Student: A phenylalanine sits on a loop at this site on the outer-membrane lipoprotein carrier protein from Betaproteobacteria. How does a 74-residue minibinder fit against it and the nearby strands?

The target sequence is: MKRLLTAILIAGSASAAMADGLKSLESFMKNAQAGKADFTQSVTSPPKSGQEARTKVSSGSFEFQRPGKFRFNYTKPFEQLIVADGKTLWLYDADLNQVTERAQAQVLGSTPAAILTSATDLKALKADFELGNQPDADGLEWVLASPRQKGGQLKSVRIGFTPEGKLAALDIEDSFGQRSLMQFKGLQTQASLPASTFHFTVPKGADVLKQ

The starting binder is: DEYLKELFDRVIEELESRKYVYGLNYDERYDLFLKFMDKYGDEFELDGIEVEDIPDEKFKALMREFILFVEENL

The two are predicted to dock like this:
């Protein structure tokens, strides 16, 4: 009799665990100083008049180091490299043999994970985004990040964590209805990565477009 | 013009596949493309060439120059 009543009260405490997406985000922002993963990315564009929506899939590897350093190495279907060293962002398109060079501060939302890696902590992220837990879905605990400033390129970002608190997905909608779902596999975090990871050298013969 | 719209549709599909995202809707990108082709289109020597028959090197050259044009006019 007494054990059943205690179990009911303990079960009531379990409902507080449904807010864990924000807790996982806070822990990720605080503790994940560097890391690497493989990824797939599905980009769905709004349908053209009378046509079905188009989805394009790409894959590659991702590396990051706080603050503001990241590398996206797209290997399929096209070879593209995005490197940010904290000051400069390079986009290299191997098929075009072309490099675009930009001041990193001028580029917002060009890569899904840049949102999470550019902020120094959760407080800095909250300065730009309103954060809220979402219902669990697809085995993940979700956080909605809504830009506080309207009229920009981003409409919303959903950040998915495993129950163990690992970053697993970014689901981004831009202001024009394009959706990008990035799914990470084998995310490994560590204290740092070699500095060369975020170094970019212009390939021989590449055209360089500077902003 | 019907040719320019077909060419643009091919160009946009390639840009989207290559993650070139500029925060512009279809009509805004098409307006930039029309300006680009008005200013530089003759340099690509496309007269008499169907969009599907454009040599890959010409098409890539056109894409490289259009990417530059968009970035200069953002």

Tutor: That residue is the target's Phe176, and the starting binder has no reliable placement on the target at all. Every structure and outcome here is a computed prediction, untested by experiment.

Student: Would E16T with E71L make the binder hold the target any differently?

Tutor: Yes, far more strongly in the prediction, and this becomes the best design so far. A defined pose appears, with binder Thr16 in helix 1 against target Gln178, and binder Leu71 in helix 3 against target Thr100, Arg102 and Leu209. Uncharged side chains are probably easier to bury there than glutamates, though neither change can be credited alone.

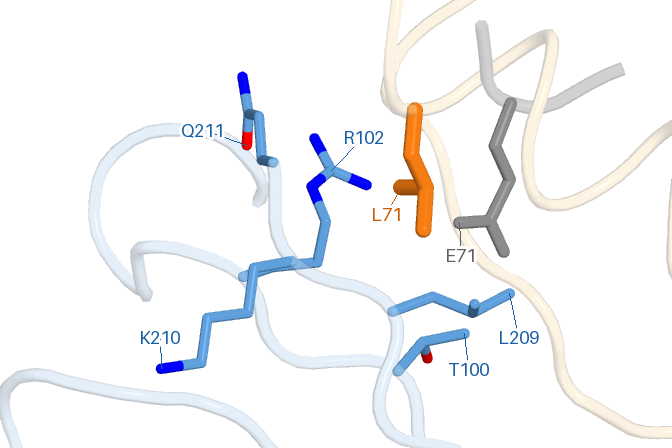
E71L is shown with the old side chain gray, the new one orange, and target residues including Thr100, Arg102 and Leu209 blue. Dashes in these pictures mark polar contacts in a single prediction; a bond that most other predictions lack is treated as absent in the text.

Student: Is K19G with Y22F neutral for binding?

Tutor: No, it is predicted to be very detrimental, so it is dropped. In the binder's loop, Lys19 rests on target Tyr74 and Ile82, while binder Tyr22 makes backbone hydrogen bonds to target Arg102 and Gln153. The variant has no dependable pose. Glycine removes a packing side chain and may loosen the loop, but this step cannot separate the two changes.

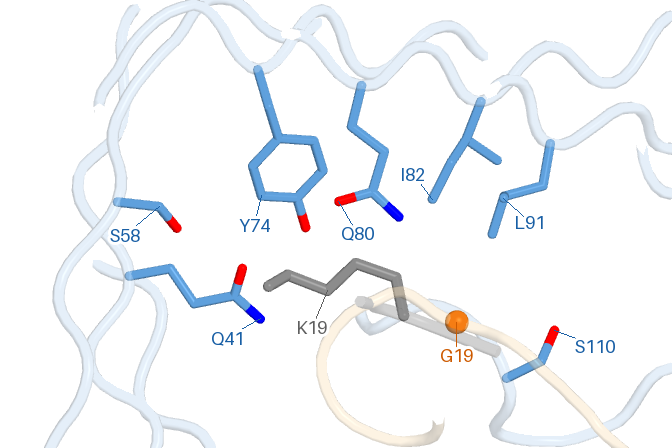
K19G is shown near target Gln41, Tyr74 and Ile82.

Student: Does R64W reduce the binder's hold?

Tutor: Yes, the predicted hold falls sharply, and Arg64 stays. From binder helix 3, it lies against target Leu96, hydrogen-bonds to that residue's backbone and forms a salt bridge with target Asp207. With tryptophan, no convincing placement remains. A flexible, positive side chain seems to suit this patch better than a bulky ring.

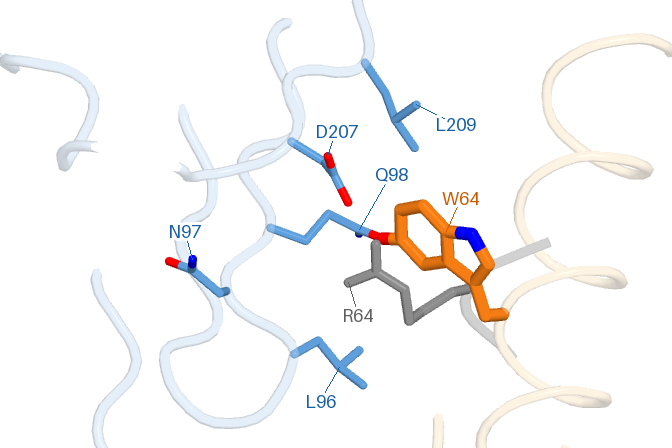
R64W is shown with target Leu96, Gln98 and Asp207.

Student: Would M63V bind any differently from the best design so far?

Tutor: Yes, it is expected to bind more weakly and is set aside. Met63 in binder helix 3 grazes target Leu96, whereas valine makes no lasting contact. Elsewhere, binder Arg29 gains packing on target Phe176, but binder Ile12, Glu13 and Asn25 lose contacts. Valine is short, beta-branched and less comfortable in helices, which may alter how the binder sits.

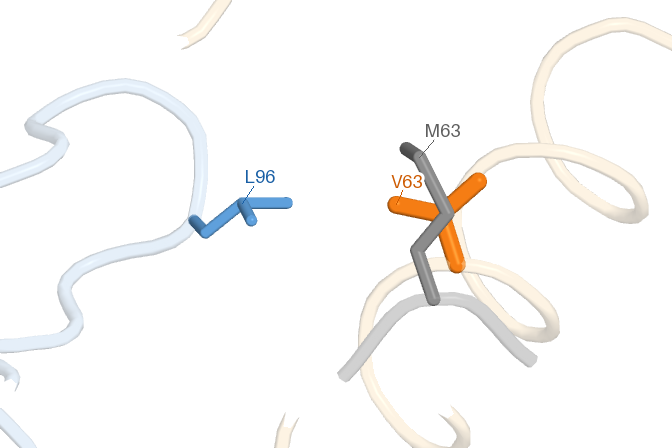
M63V is shown beside target Leu96.

Student: Is E13D with R64L a neutral pair?

Tutor: No, it is strongly detrimental to modelled binding and is not kept. Glu13 in binder helix 1 hydrogen-bonds to target Ser45, touches Phe176 and pairs with Arg54, while the variant cannot be placed reliably. Aspartate has less reach, and leucine cannot replace binder Arg64's salt bridge to target Asp207. Either could matter.

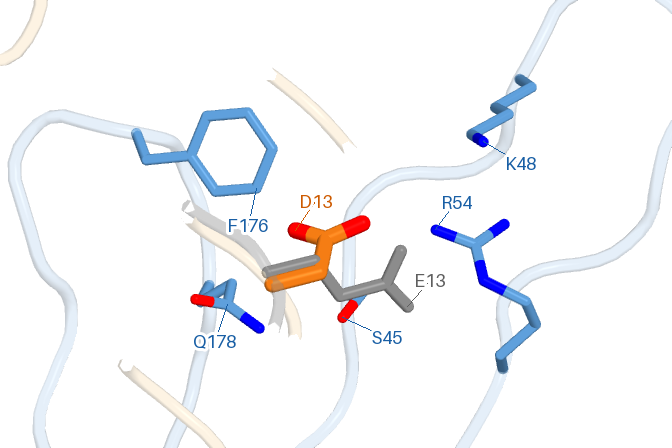
E13D is shown near target Ser45, Arg54 and Phe176, with the variant laid onto the earlier design's pose.

Student: Do D9V and K60Y loosen the hold?

Tutor: Yes, the computed hold is much weaker, so both are discarded. Asp9 in binder helix 1 only brushes target Phe176, but Lys60 in helix 3 lies against target Asp95 and Leu96, forming a salt bridge with the aspartate. The pose becomes uncertain, plausibly through losing that charge pair, although valine might also disturb helix 1.

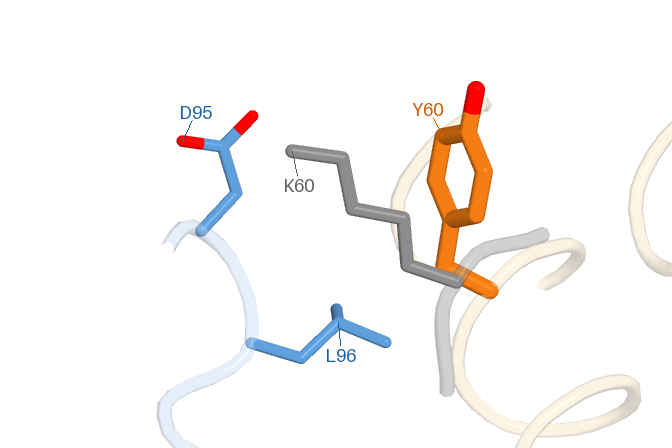
K60Y is shown with target Asp95 and Leu96.

Student: Would D9F alone make a difference to binding?

Tutor: No, essentially none is predicted, and Asp9 stays. The new ring goes beyond aspartate's light touch to meet target Pro46, Lys48 and Phe176, and binder Ile67 gains contact with target Gln98. Extra contact does not necessarily improve a design.

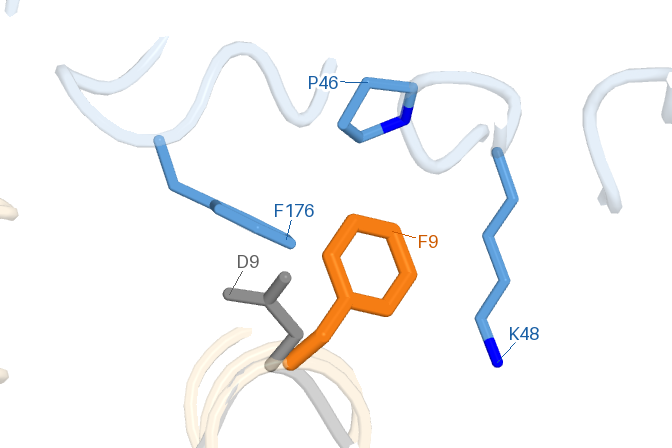
D9F is shown with target Pro46, Lys48 and Phe176.

Student: Is E28N with I67V neutral as far as binding goes?

Tutor: No, the prediction is far worse, and the pair is left behind. Glu28 in binder helix 2 skims target Gly151, and Ile67 in helix 3 rests on target Leu209. Afterwards there is no trustworthy pose. Valine may weaken the hydrophobic packing, but these modest contacts do not explain so large a loss.

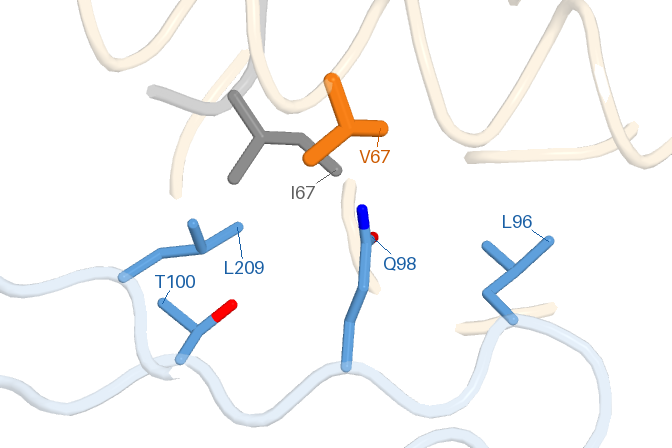
I67V is shown near target Leu96, Gln98 and Leu209.

Student: Does Y22F with R29M weaken the binder's grip?

Tutor: No, the predicted grip becomes firmer, making this the best design so far. In binder helix 2, Arg29's hydrogen bond to target Ser175 gives way to methionine packing on Phe176, a pairing that often suits aromatic rings. Binder Phe22 only grazes target Arg102 and Gln153, and binder Asn25 leaves Gly152. However, binder Thr16, Arg18 and Tyr20 gain contacts with target Phe176, Asp95 and Asp93, respectively. Since Phe22 is tolerated here, K19G looks the likelier cause of the earlier loss.

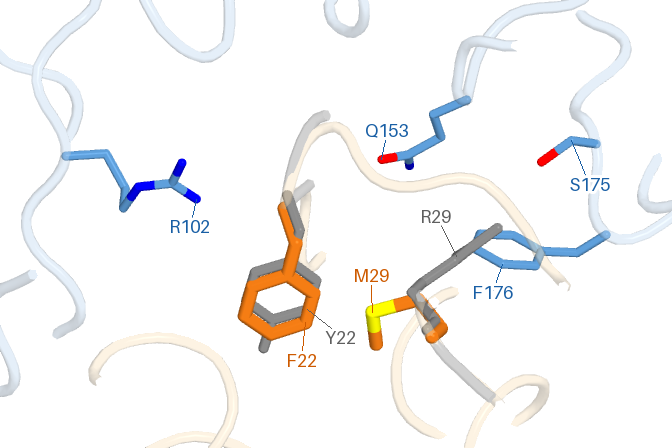
Y22F and R29M are shown with target Arg102, Gln153, Ser175 and Phe176.

Student: Would M63L leave binding any different?

Tutor: Yes, modelled binding is stronger, and Leu63 is carried forward. Like methionine, it only just reaches target Leu96, and binder Arg18 loses its packing on target Asp95, so the contacts do not explain the gain. Leucine may support helix 3 in a way valine does not.

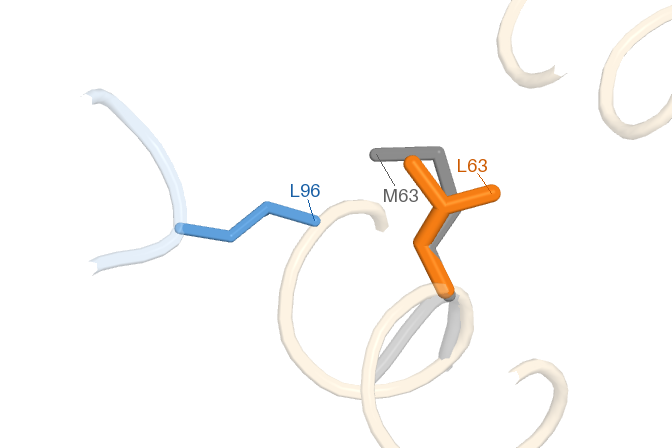
M63L is shown beside target Leu96.

Student: Is the combination of R18E and K60F neutral?

Tutor: No, it is expected to harm binding greatly and is rejected. Arg18 in binder helix 1 forms salt bridges with target Asp93 and Asp95. Glutamate hydrogen-bonds to target Gln80 but puts negative charge beside both aspartates. Binder Phe60 loses lysine's bridge to Asp95 and scarcely reaches target Leu96, which binder Arg64 also stops packing against. Together, the changes suggest that this acidic patch prefers positive partners.

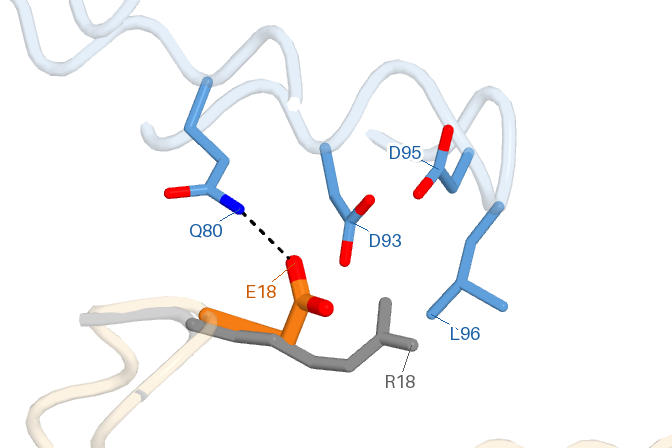
R18E is shown with target Gln80, Asp93, Asp95 and Leu96.

Student: Do G23Q and K60N reduce the hold?

Tutor: Yes, the predicted hold is reduced, so neither is kept. In the binder's loop, Gln23 retains glycine's backbone hydrogen bond to target Gln153 and adds a bond to the backbone of target Leu108. Binder Asn60 still meets target Leu96 but lacks the Asp95 salt bridge, and binder Tyr20 loses packing on target Asp93 and Thr100. The losses apparently outweigh the new bond.

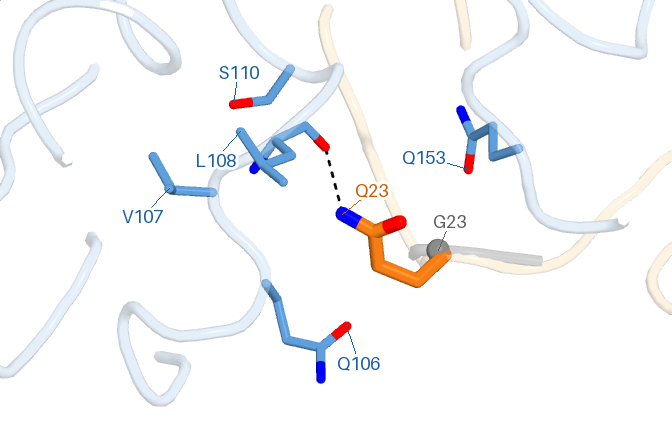
G23Q is shown near target Leu108, Ser110 and Gln153.

Student: Would V21F, L24A and E28D together alter binding?

Tutor: Yes, computed binding is stronger, and all three enter the best design so far. In the binder's loop, Val21 touches target Val107 and Ser110, whereas Phe21 spreads across Ser110, Thr111, Pro112, Gln153 and Leu154, keeping its backbone bond to Arg102. Binder Ala24 makes the same faint contacts as leucine, and Asp28 makes no steady ones. Binder Lys19, Phe22 and Gly23 gain hydrogen bonds, though Lys19 and Tyr20 also lose contacts. The ring may fill this space better, but its effect is not isolated.

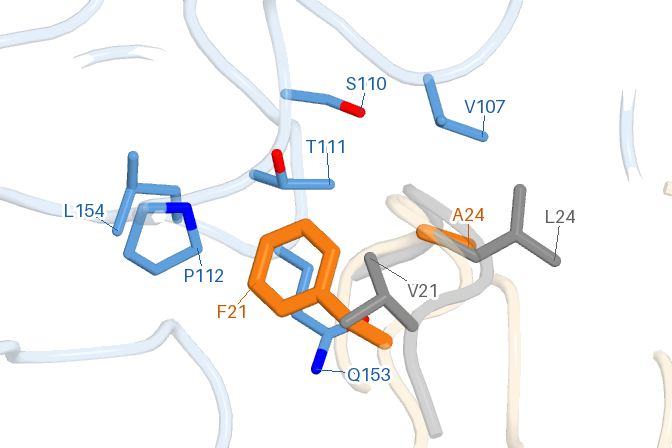
V21F and L24A are shown with target Val107, Ser110, Pro112, Gln153 and Leu154.

Student: Is I12R with F21D neutral for binding?

Tutor: No, it is highly detrimental in the prediction and is dropped. Ile12 in binder helix 1 rests on target Phe176, and binder Phe21 occupies the patch around target Pro112 and Leu154. Neither replacement keeps a steady contact. The binder shifts, and its Glu13, Arg18 and Lys19 lose interactions too. Charged groups probably fit poorly against these nonpolar side chains.

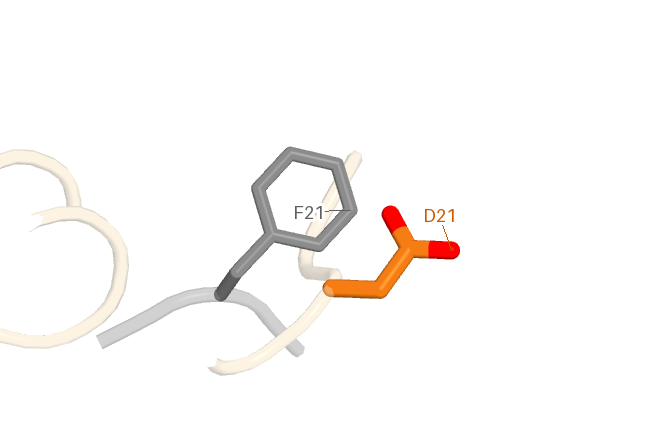
F21D is shown with the old binder laid onto the new pose and no target residue close enough to draw.

Student: Does L71Y lessen the hold on the target?

Tutor: Yes, the modelled hold weakens, so Leu71 stays. Tyrosine keeps leucine's contacts with target Thr100, Arg102, Leu209 and Gln211 and adds a hydrogen bond to Thr100. However, binder Lys19 loses its bond to target Ser58, and binder Phe21 leaves target Leu154. Accommodating the rigid ring may disturb the binder's loop.

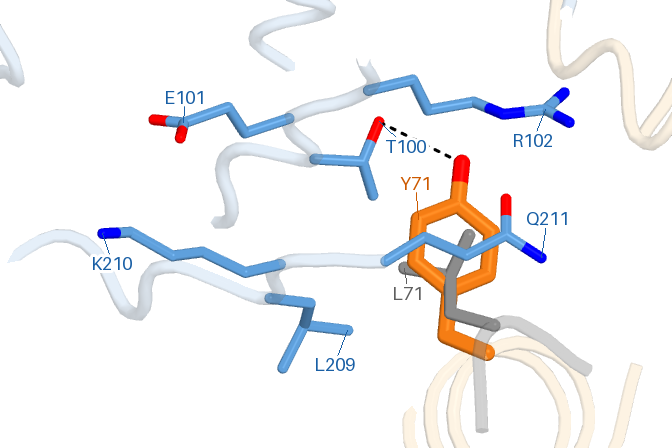
L71Y is shown with target Thr100, Arg102, Leu209 and Gln211.

Student: Would F21W with Y26N bind any differently?

Tutor: No, predicted binding is about the same, and the best design so far stands. Binder Trp21 trades target Ser110, Thr111 and Pro112 for Ile172 and Asp174, keeping Gln153, Leu154 and the backbone bond to Arg102. In binder helix 2, Asn26 preserves tyrosine's backbone bond to target Ser175 and its packing on Phe176. Backbone bonds can survive a new side chain, which may explain the tolerance.

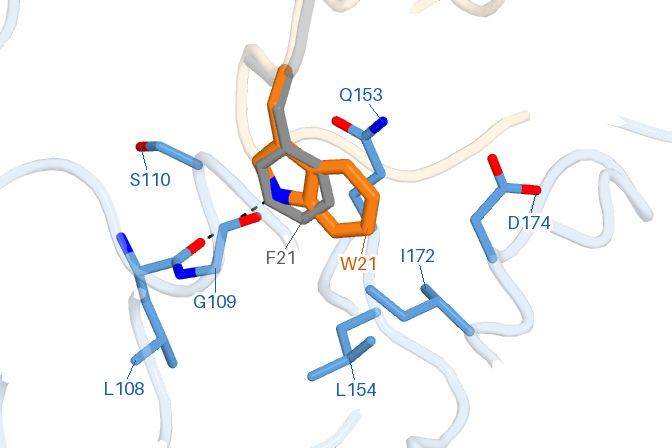
F21W is shown with target Gln153, Leu154, Ile172 and Asp174.

Student: Is L71M a neutral change?

Tutor: Yes, it is predicted to be neutral, and leucine is retained. Methionine covers the same target residues plus Lys210, while binder Thr16 gains contact with target Val43. A flexible nonpolar chain seems to fit here more readily than tyrosine's ring.

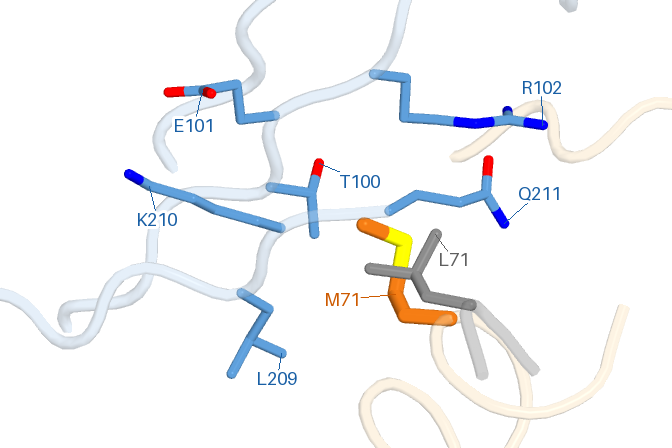
L71M is shown with target Thr100, Arg102, Leu209 and Lys210.

Student: Do E13W and N25H reduce the binder's grip?

Tutor: No, the expected grip is essentially unaffected, and the pair is not adopted. Binder Trp13 gives up the salt bridge to target Arg54 for broad packing that includes Val43, Arg54 and Lys56. In the binder's loop, His25 loses asparagine's hydrogen bond to target Gly151 but lies against Gly151, Gly152 and Ser175. Binder Ser17 also gains a bond to target Lys56. Gains and losses may cancel.

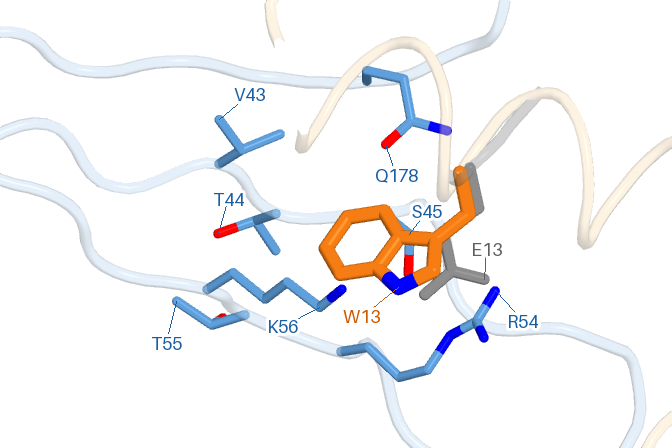
E13W is shown with target Val43, Ser45, Arg54, Lys56 and Gln178.

Student: Which design is best overall?

Tutor: The one carrying E16T, V21F, Y22F, L24A, E28D, R29M, M63L and E71L. It is predicted to bind far better than the start, with a confidently modelled interface.

Its sequence is: DEYLKELFDRVIEELTSRKYFFGANYDDMYDLFLKFMDKYGDEFELDGIEVEDIPDEKFKALLREFILFVLENL

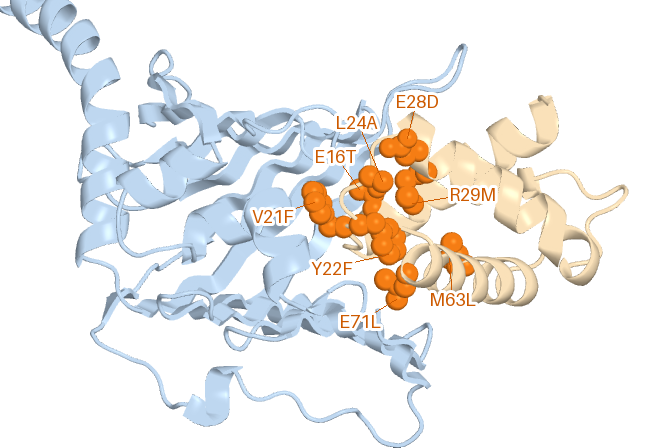
The whole final complex is shown with the target pale blue, the binder pale orange and the side chains that differ from the start as orange spheres.

Student: So what does this target want from a binder?

Tutor: The predictions favor nonpolar packing in three places. Binder Ile12 and Met29, alongside Tyr26, gather around target Phe176. An aromatic ring at binder position 21 lies by target Gln153 and Leu154. Leucine or methionine at binder position 71 covers target Thr100, Arg102 and Leu209.

They also favor positive Arg18 and Lys60 on the binder facing the target's Asp93 and Asp95 patch, with binder Arg64 and Leu63 near target Leu96, and uncharged Thr16 against target Gln178. The backbone of binder residues 21 to 23 supplies hydrogen bonds to target Arg102 and Gln153. Binder positions 9, 13, 25 and 26 accept some quite different side chains without predicted gain.

The single changes to avoid are valine at 63, tryptophan at 64 and tyrosine at 71. With less certainty, because those changes come in pairs, the predictions also disfavor charge at 12 or 21, glycine at 19, a shorter side chain at 67, and losing the positive charge at 18 or 60.